The target is a GIY-YIG nuclease family protein from Fusobacteriaceae.

Target sequence: MESNLWYVYMLRCEDNSIYTGIAKNYEKRFKEHLDGVGAKYTKSRKPVKIEKIFQCFTRSEASKLEYKIKKLTKIKKEKLIFE

Starting nanobody, numbered sequentially like the target: DVQLVESGGGLVQAGGSLRVSCAASGRTSRINSIGWFRQAPGKEREFVAAISLSDGDTYYADSVKGRFTISRDSAKNTVYLQMNSLKPEDTAVYYCAAGQTLTVPRRSYDYPNVYWGQGTQVTVSS

A model of the two together, with the target as the first chain:
Amino acid sequence: MESNLWYVYMLRCEDNSIYTGIAKNYEKRFKEHLDGVGAKYTKSRKPVKIEKIFQCFTRSEASKLEYKIKKLTKIKKEKLIFE
Amino acid sequence: DVQLVESGGGLVQAGGSLRVSCAASGRTSRINSIGWFRQAPGKEREFVAAISLSDGDTYYADSVKGRFTISRDSAKNTVYLQMNSLKPEDTAVYYCAAGQTLTVPRRSYDYPNVYWGQGTQVTVSS
Repeated sequence: MESNLWYVYMLRCEDNSIYTGIAKNYEKRFKEHLDGVGAKYTKSRKPVKIEKIFQCFTRSEASKLEYKIKKLTKIKKEKLIFE
Repeated sequence: DVQLVESGGGLVQAGGSLRVSCAASGRTSRINSIGWFRQAPGKEREFVAAISLSDGDTYYADSVKGRFTISRDSAKNTVYLQMNSLKPEDTAVYYCAAGQTLTVPRRSYDYPNVYWGQGTQVTVSS
């Protein structure tokens, strides 16, 4: 049932920056980032942990939320994480 | 914890309309999205429609686009699915579901599941 969900996830990187992405399996995706095969951004900025996830019902919903979060300032991303 | 209660199901003739409701209660502050799924006898539960609670954007399965409308009453924790031009193949139990926003500690892989309602039967006669 939940295997058809999409997730938006926010990663804390070692330089204290925030990376945002989407996946059906965010735990597997996090491991890919840790292994240096996730994204160019996290290859040069090693991820430390997953800060936040958002459960979505479609890829389109997750993609739109990802886009909105990526456009936020660092301060607004930090506020979203602590909410 | 969140409780979801569906209502408004019933029997309707093909070509008719019906509106089902999903009322959310409990710890609703972390709900990110509310969606409708349906399950016909002998079939897997399938996605119907969803609404994002952050911006009100809506998403639909291809089979219902142009016929179904999902909406939210922001003064109430209630989401509606307006079903127009109903067909016999729309016959199913309709379930409300709530997706959460989770602050993830080291145990992110232990996150709770999506909340589901009990379902409401919609029967479309030919």

Every structure here, and every gain, loss or tie in binding, is a computational estimate rather than a measurement.

V104R, in the binder's CDR3, is predicted to strengthen binding to the target. Valine lies against the target's I50, K52 and I53 and makes a backbone hydrogen bond with E51. Arginine keeps that bond and adds a salt bridge to E51, which probably outweighs the like charge of nearby K49. This variant becomes the reference, the design that further edits are made on and compared with.

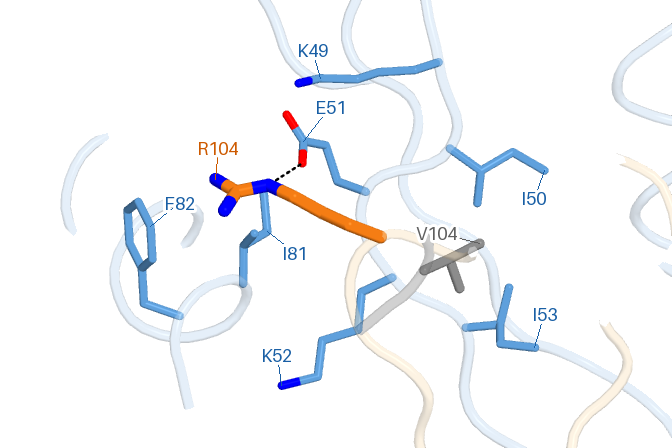
V104R beside target K49, E51 and I53, with the old side chain gray, the new one orange and target residues blue. These views use one predicted model apiece and draw its polar contacts as dashes; the text goes by what most predictions agree on, which may be fewer bonds.

Introduce L102I in CDR3 and what you get is no real shift in predicted binding. Both isomers rest on the target's I53 and pair with its backbone. Isoleucine also reaches Q55, to no evident benefit, and the reference stays.

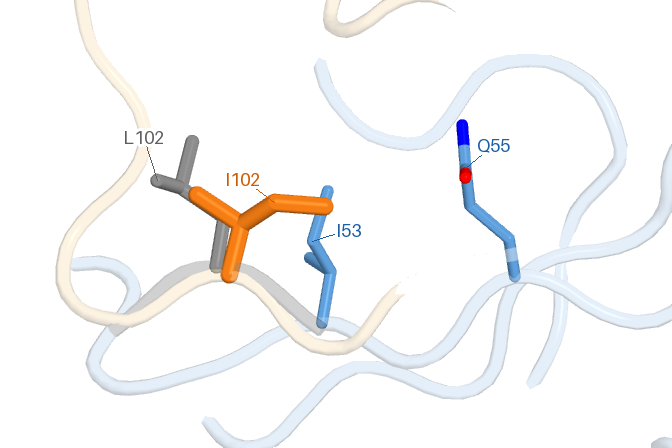
L102I with target I53 and Q55.

Here's what S52R and T103Y together do to this binder: they raise its computed affinity. In CDR2, serine only grazes the target's E61, whereas arginine reaches L65, though near the positive K68. In CDR3, tyrosine replaces a loosely engaged threonine and settles against the target's I81 and F82. Either new hydrophobic contact could help, and both edits enter the reference.

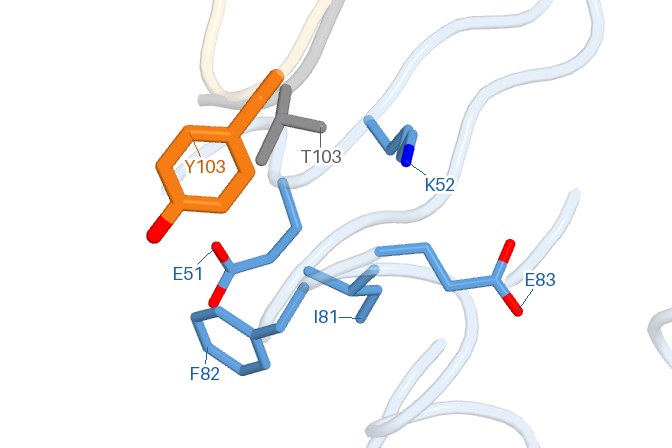
T103Y with target K52, I81 and F82.

Predicted binding under A97W and A98I, at the base of CDR3, is severely impaired. A97 already touches the target's F57, and tryptophan adds L5. Position 98 only skims Q55 and F57 with either side chain. The extra bulk may crowd the loop's base, but we cannot assign the loss to one edit. Neither is kept.

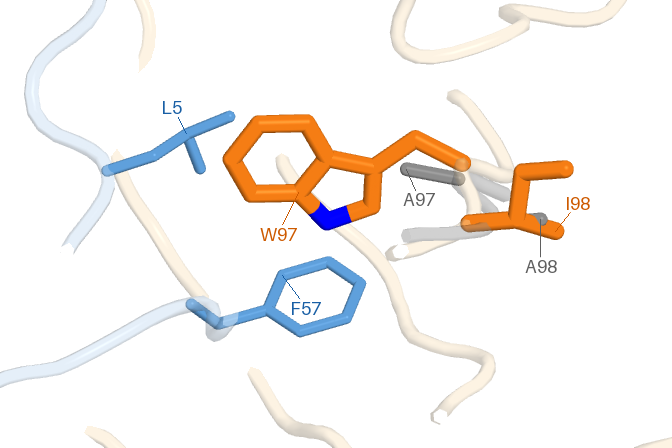
A97W and A98I with target L5 and F57.

R104K is predicted to weaken binding. Lysine retains the backbone bond to the target's E51 and still sits near K49, but the salt bridge disappears. Positive charge alone seems insufficient: arginine's longer reach and broad guanidinium group probably suit E51 better. R104 stays.

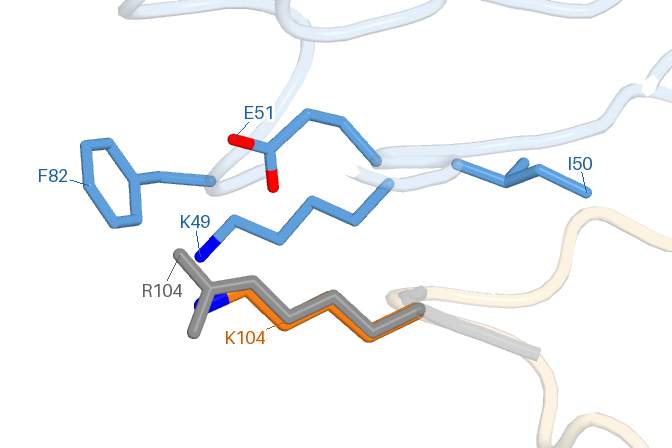
R104K with target K49 and E51.

Introduce Y111W in CDR3 and modelled binding hardly moves. Tyrosine lies against the target's Y7, Y26 and E27, while tryptophan merely brushes Y26. The contacts do not explain why that loss costs so little. The reference keeps tyrosine.

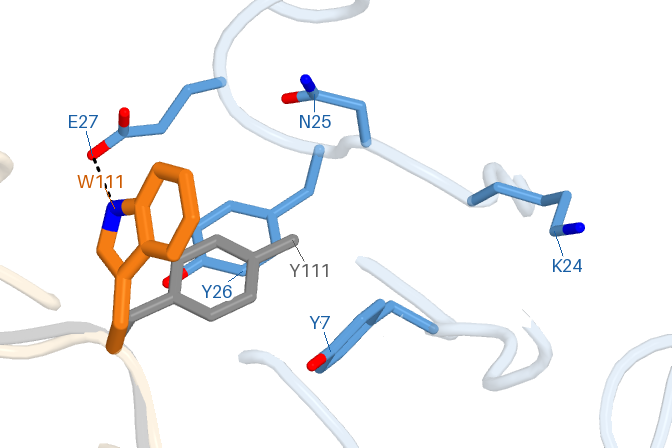
Y111W with target Y7, Y26 and E27.

Here's what R52W does: it lowers predicted affinity. Tryptophan keeps the contact with the target's L65 and adds C56 and E61. In CDR1, however, the binder's N32 loses its contact with target F54, and S33 loses both F57 and its hydrogen bond to E61. The rigid ring may be displacing its neighbours, and the edit is dropped.

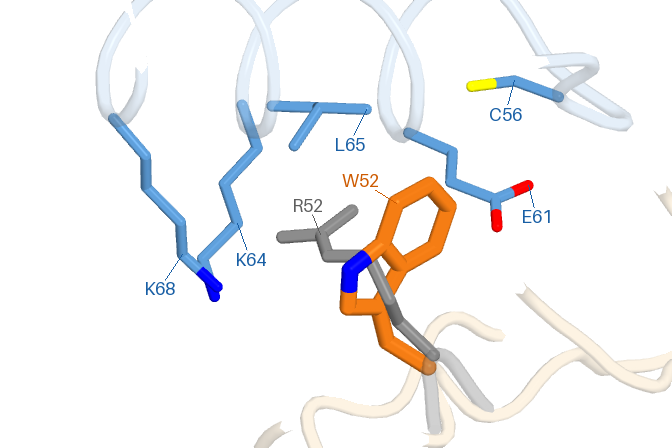
R52W with target C56, E61 and L65.

Binding under D57S, in CDR2, is predicted to be impaired. The aspartate's salt bridge to the target's K68 becomes a hydrogen bond from serine. The binder's R52 gains a salt bridge to E61, but CDR3 loses contacts with target Y7, I53 and Q55. An acid appears to serve this lysine better than a neutral hydroxyl, so D57 remains.

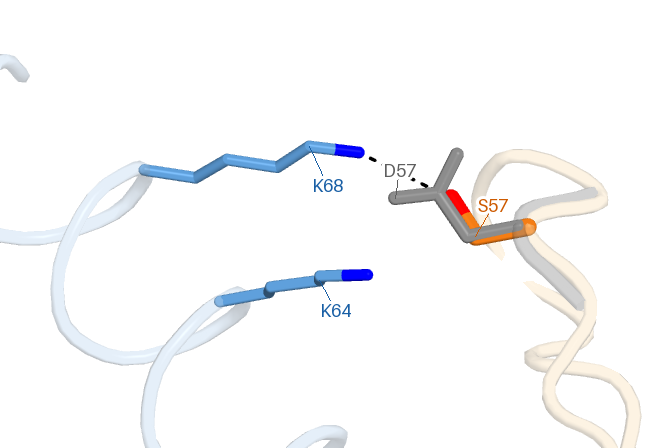
D57S with target K64 and K68.

R52D weakens binding in the model. Aspartate turns the like-charge pairing with the target's K68 into a salt bridge, but gives up L65, and the binder's A50 loses target F57. The binder's D55 and D57 are already close by, so another acid may offer less than arginine's reach does. The reference is unchanged.

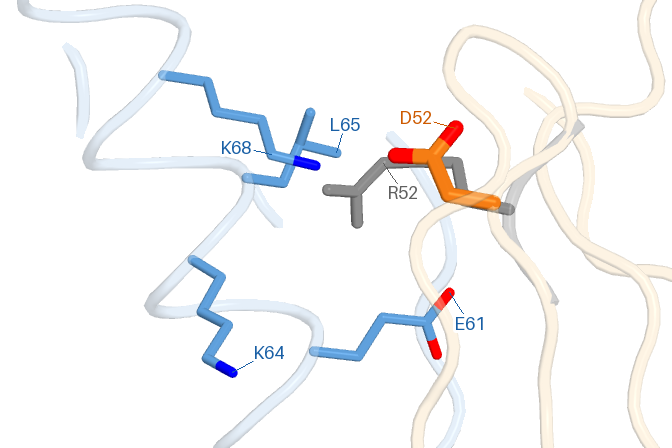
R52D with target E61, L65 and K68.

Introduce S33K in CDR1 with A97F in CDR3 and what you get is a steep decline in predicted binding. In the reference, both small residues touch the target's F57, and S33 also hydrogen-bonds to E61. The variant cannot be placed reliably on the target, so its contacts are unknown. Crowding around F57 is a plausible cause, and both edits are discarded.

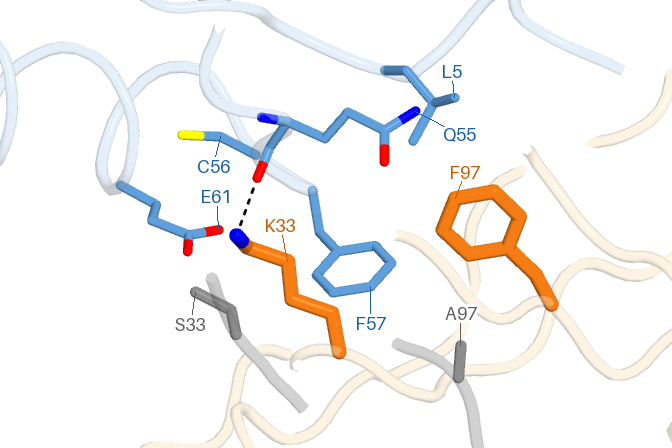
S33K and A97F with target F57 and E61.

Here's what R52I does to this binder: it sharply lowers computed affinity. Isoleucine touches the target's E61 but no longer reaches L65, and the binder's V114 loses target Q55. Taken with tryptophan and aspartate, this suggests that the position suits a long, flexible side chain, although the contacts hardly account for so large a drop. R52 stays.

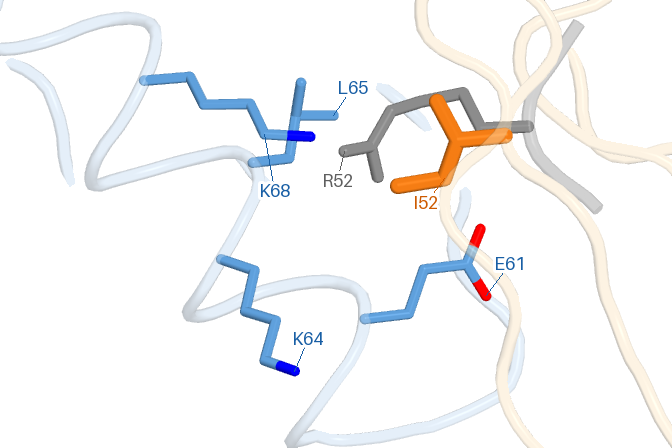
R52I with target E61, L65 and K68.

Predicted binding under S108N, in CDR3, is essentially preserved. The serine's backbone hydrogen-bonds to the target's E27, whereas asparagine makes only glancing contact there. That bond seems to matter little, and the reference keeps serine.

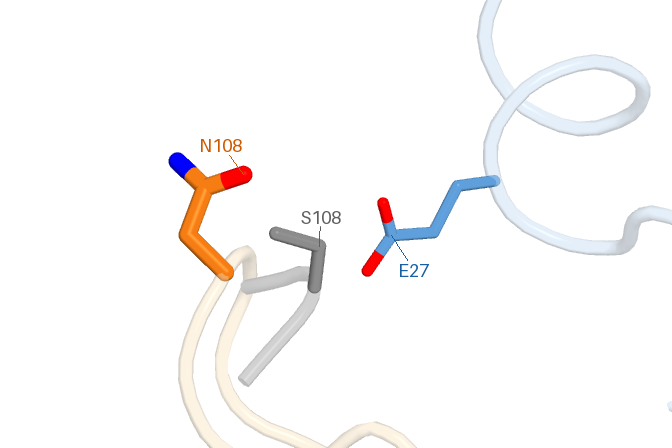
S108N with target E27.

G99F, in CDR3, is expected to weaken binding greatly. Glycine scarcely meets the target's Q55 and F57, while phenylalanine presses against both, as well as L5 and C56. Farther along the loop, the binder's P105, S108 and V114 lose contacts with target I53, E27 and Q55 respectively. A large ring here probably pushes the loop out of place, so it is not kept.

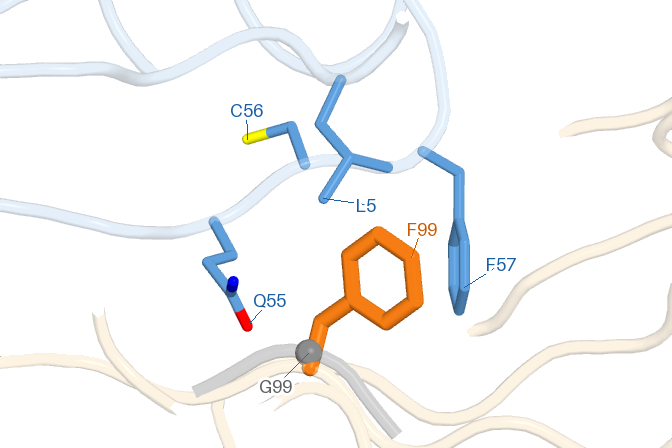
G99F with target L5, Q55, C56 and F57.

Introduce L102I together with V114I, both in CDR3, and predicted binding improves. The partners stay the same: target I53 for position 102, and L5 and Q55 for position 114. Since L102I alone was neutral in an earlier reference, a snugger fit from the larger I114 is a reasonable guess, but V114I is never tested alone. Both edits join the reference.

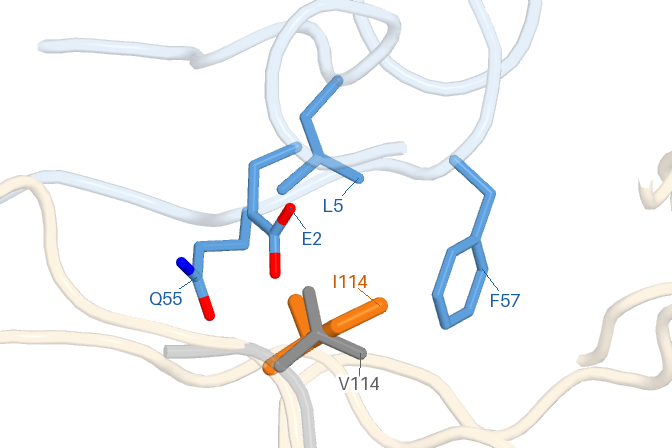
V114I with target L5 and Q55.

Here's what R104P and S108Y do together: they lower predicted affinity drastically. The reference's R104 holds the target's E51 by a salt bridge and a backbone hydrogen bond, and S108 bonds to E27. No trustworthy binding arrangement emerges for the variant. Proline has neither a charge nor a backbone NH, which makes it a suspect, though the pair does not isolate it. Neither edit is kept.

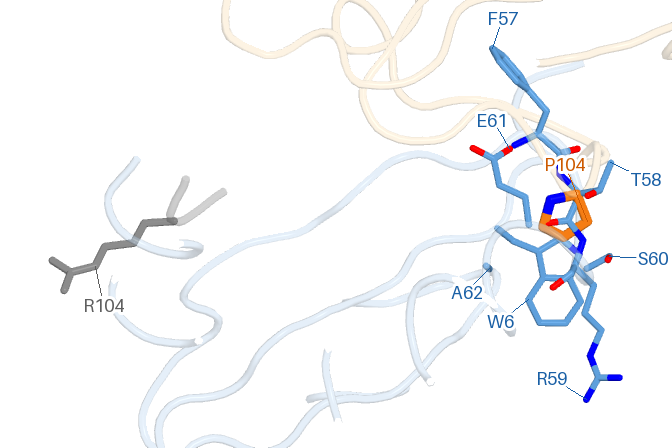
R104P, with the variant laid onto the earlier design's pose, shown with target F57, T58, S60 and E61.

Binding under G99T and S108Y is predicted to be about the same. Threonine, unlike glycine, fits closely against the target's Q55 and F57 and hydrogen-bonds to the Q55 backbone. Tyrosine gives up the bond to E27, and the binder's I114 loses Q55, so gains and losses may cancel. The tolerance of Y108 here adds to the suspicion of proline in the previous variant. The reference stands.

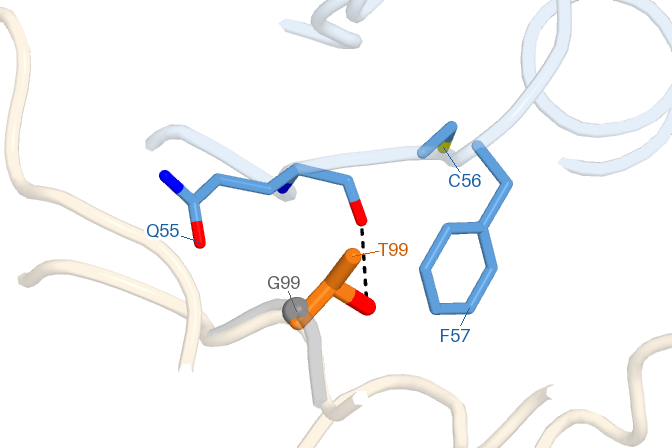
G99T with target Q55, C56 and F57.

The best design overall carries S52R, L102I, T103Y, V104R and V114I. It is predicted to bind far better than the starting nanobody, with a confidently modelled interface.

Final sequence: DVQLVESGGGLVQAGGSLRVSCAASGRTSRINSIGWFRQAPGKEREFVAAIRLSDGDTYYADSVKGRFTISRDSAKNTVYLQMNSLKPEDTAVYYCAAGQTIYRPRRSYDYPNIYWGQGTQVTVSS

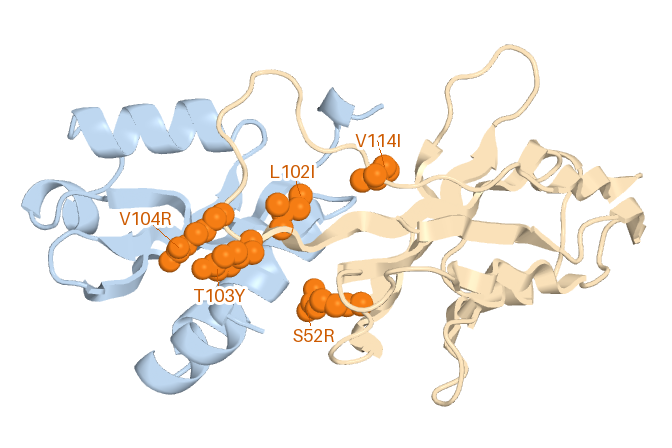
The final complex, with the target pale blue, the binder pale orange and the side chains that differ from the start as orange spheres.

The predictions favor a binder whose CDR3 runs along the target's strand from E51 to Q55, with backbone hydrogen bonds from binder positions 100, 102 and 104. At 104 they prefer arginine, paired with target E51, to valine or lysine. Hydrophobic contacts accompany this pairing: leucine or isoleucine at 102 against target I53 and, each adopted as part of a pair of edits, tyrosine at 103 against I81 and F82 and isoleucine at 114 against L5 and Q55. In CDR2, they favor arginine at 52 reaching target L65 and aspartate at 57 facing K68. Binder positions 108 and 111 appear more forgiving.

The target's F57 sits among the binder's S33, F37, F47, A50 and A97, and the predictions favor leaving the small residues around it small. Avoid the bulky pairs tried at binder positions 33, 97 and 98, a large ring at 99, probably proline at 104, and tryptophan, aspartate or isoleucine at 52. On this surface, a side chain that adds contacts of its own often comes with losses elsewhere, so judge each edit by the whole interface.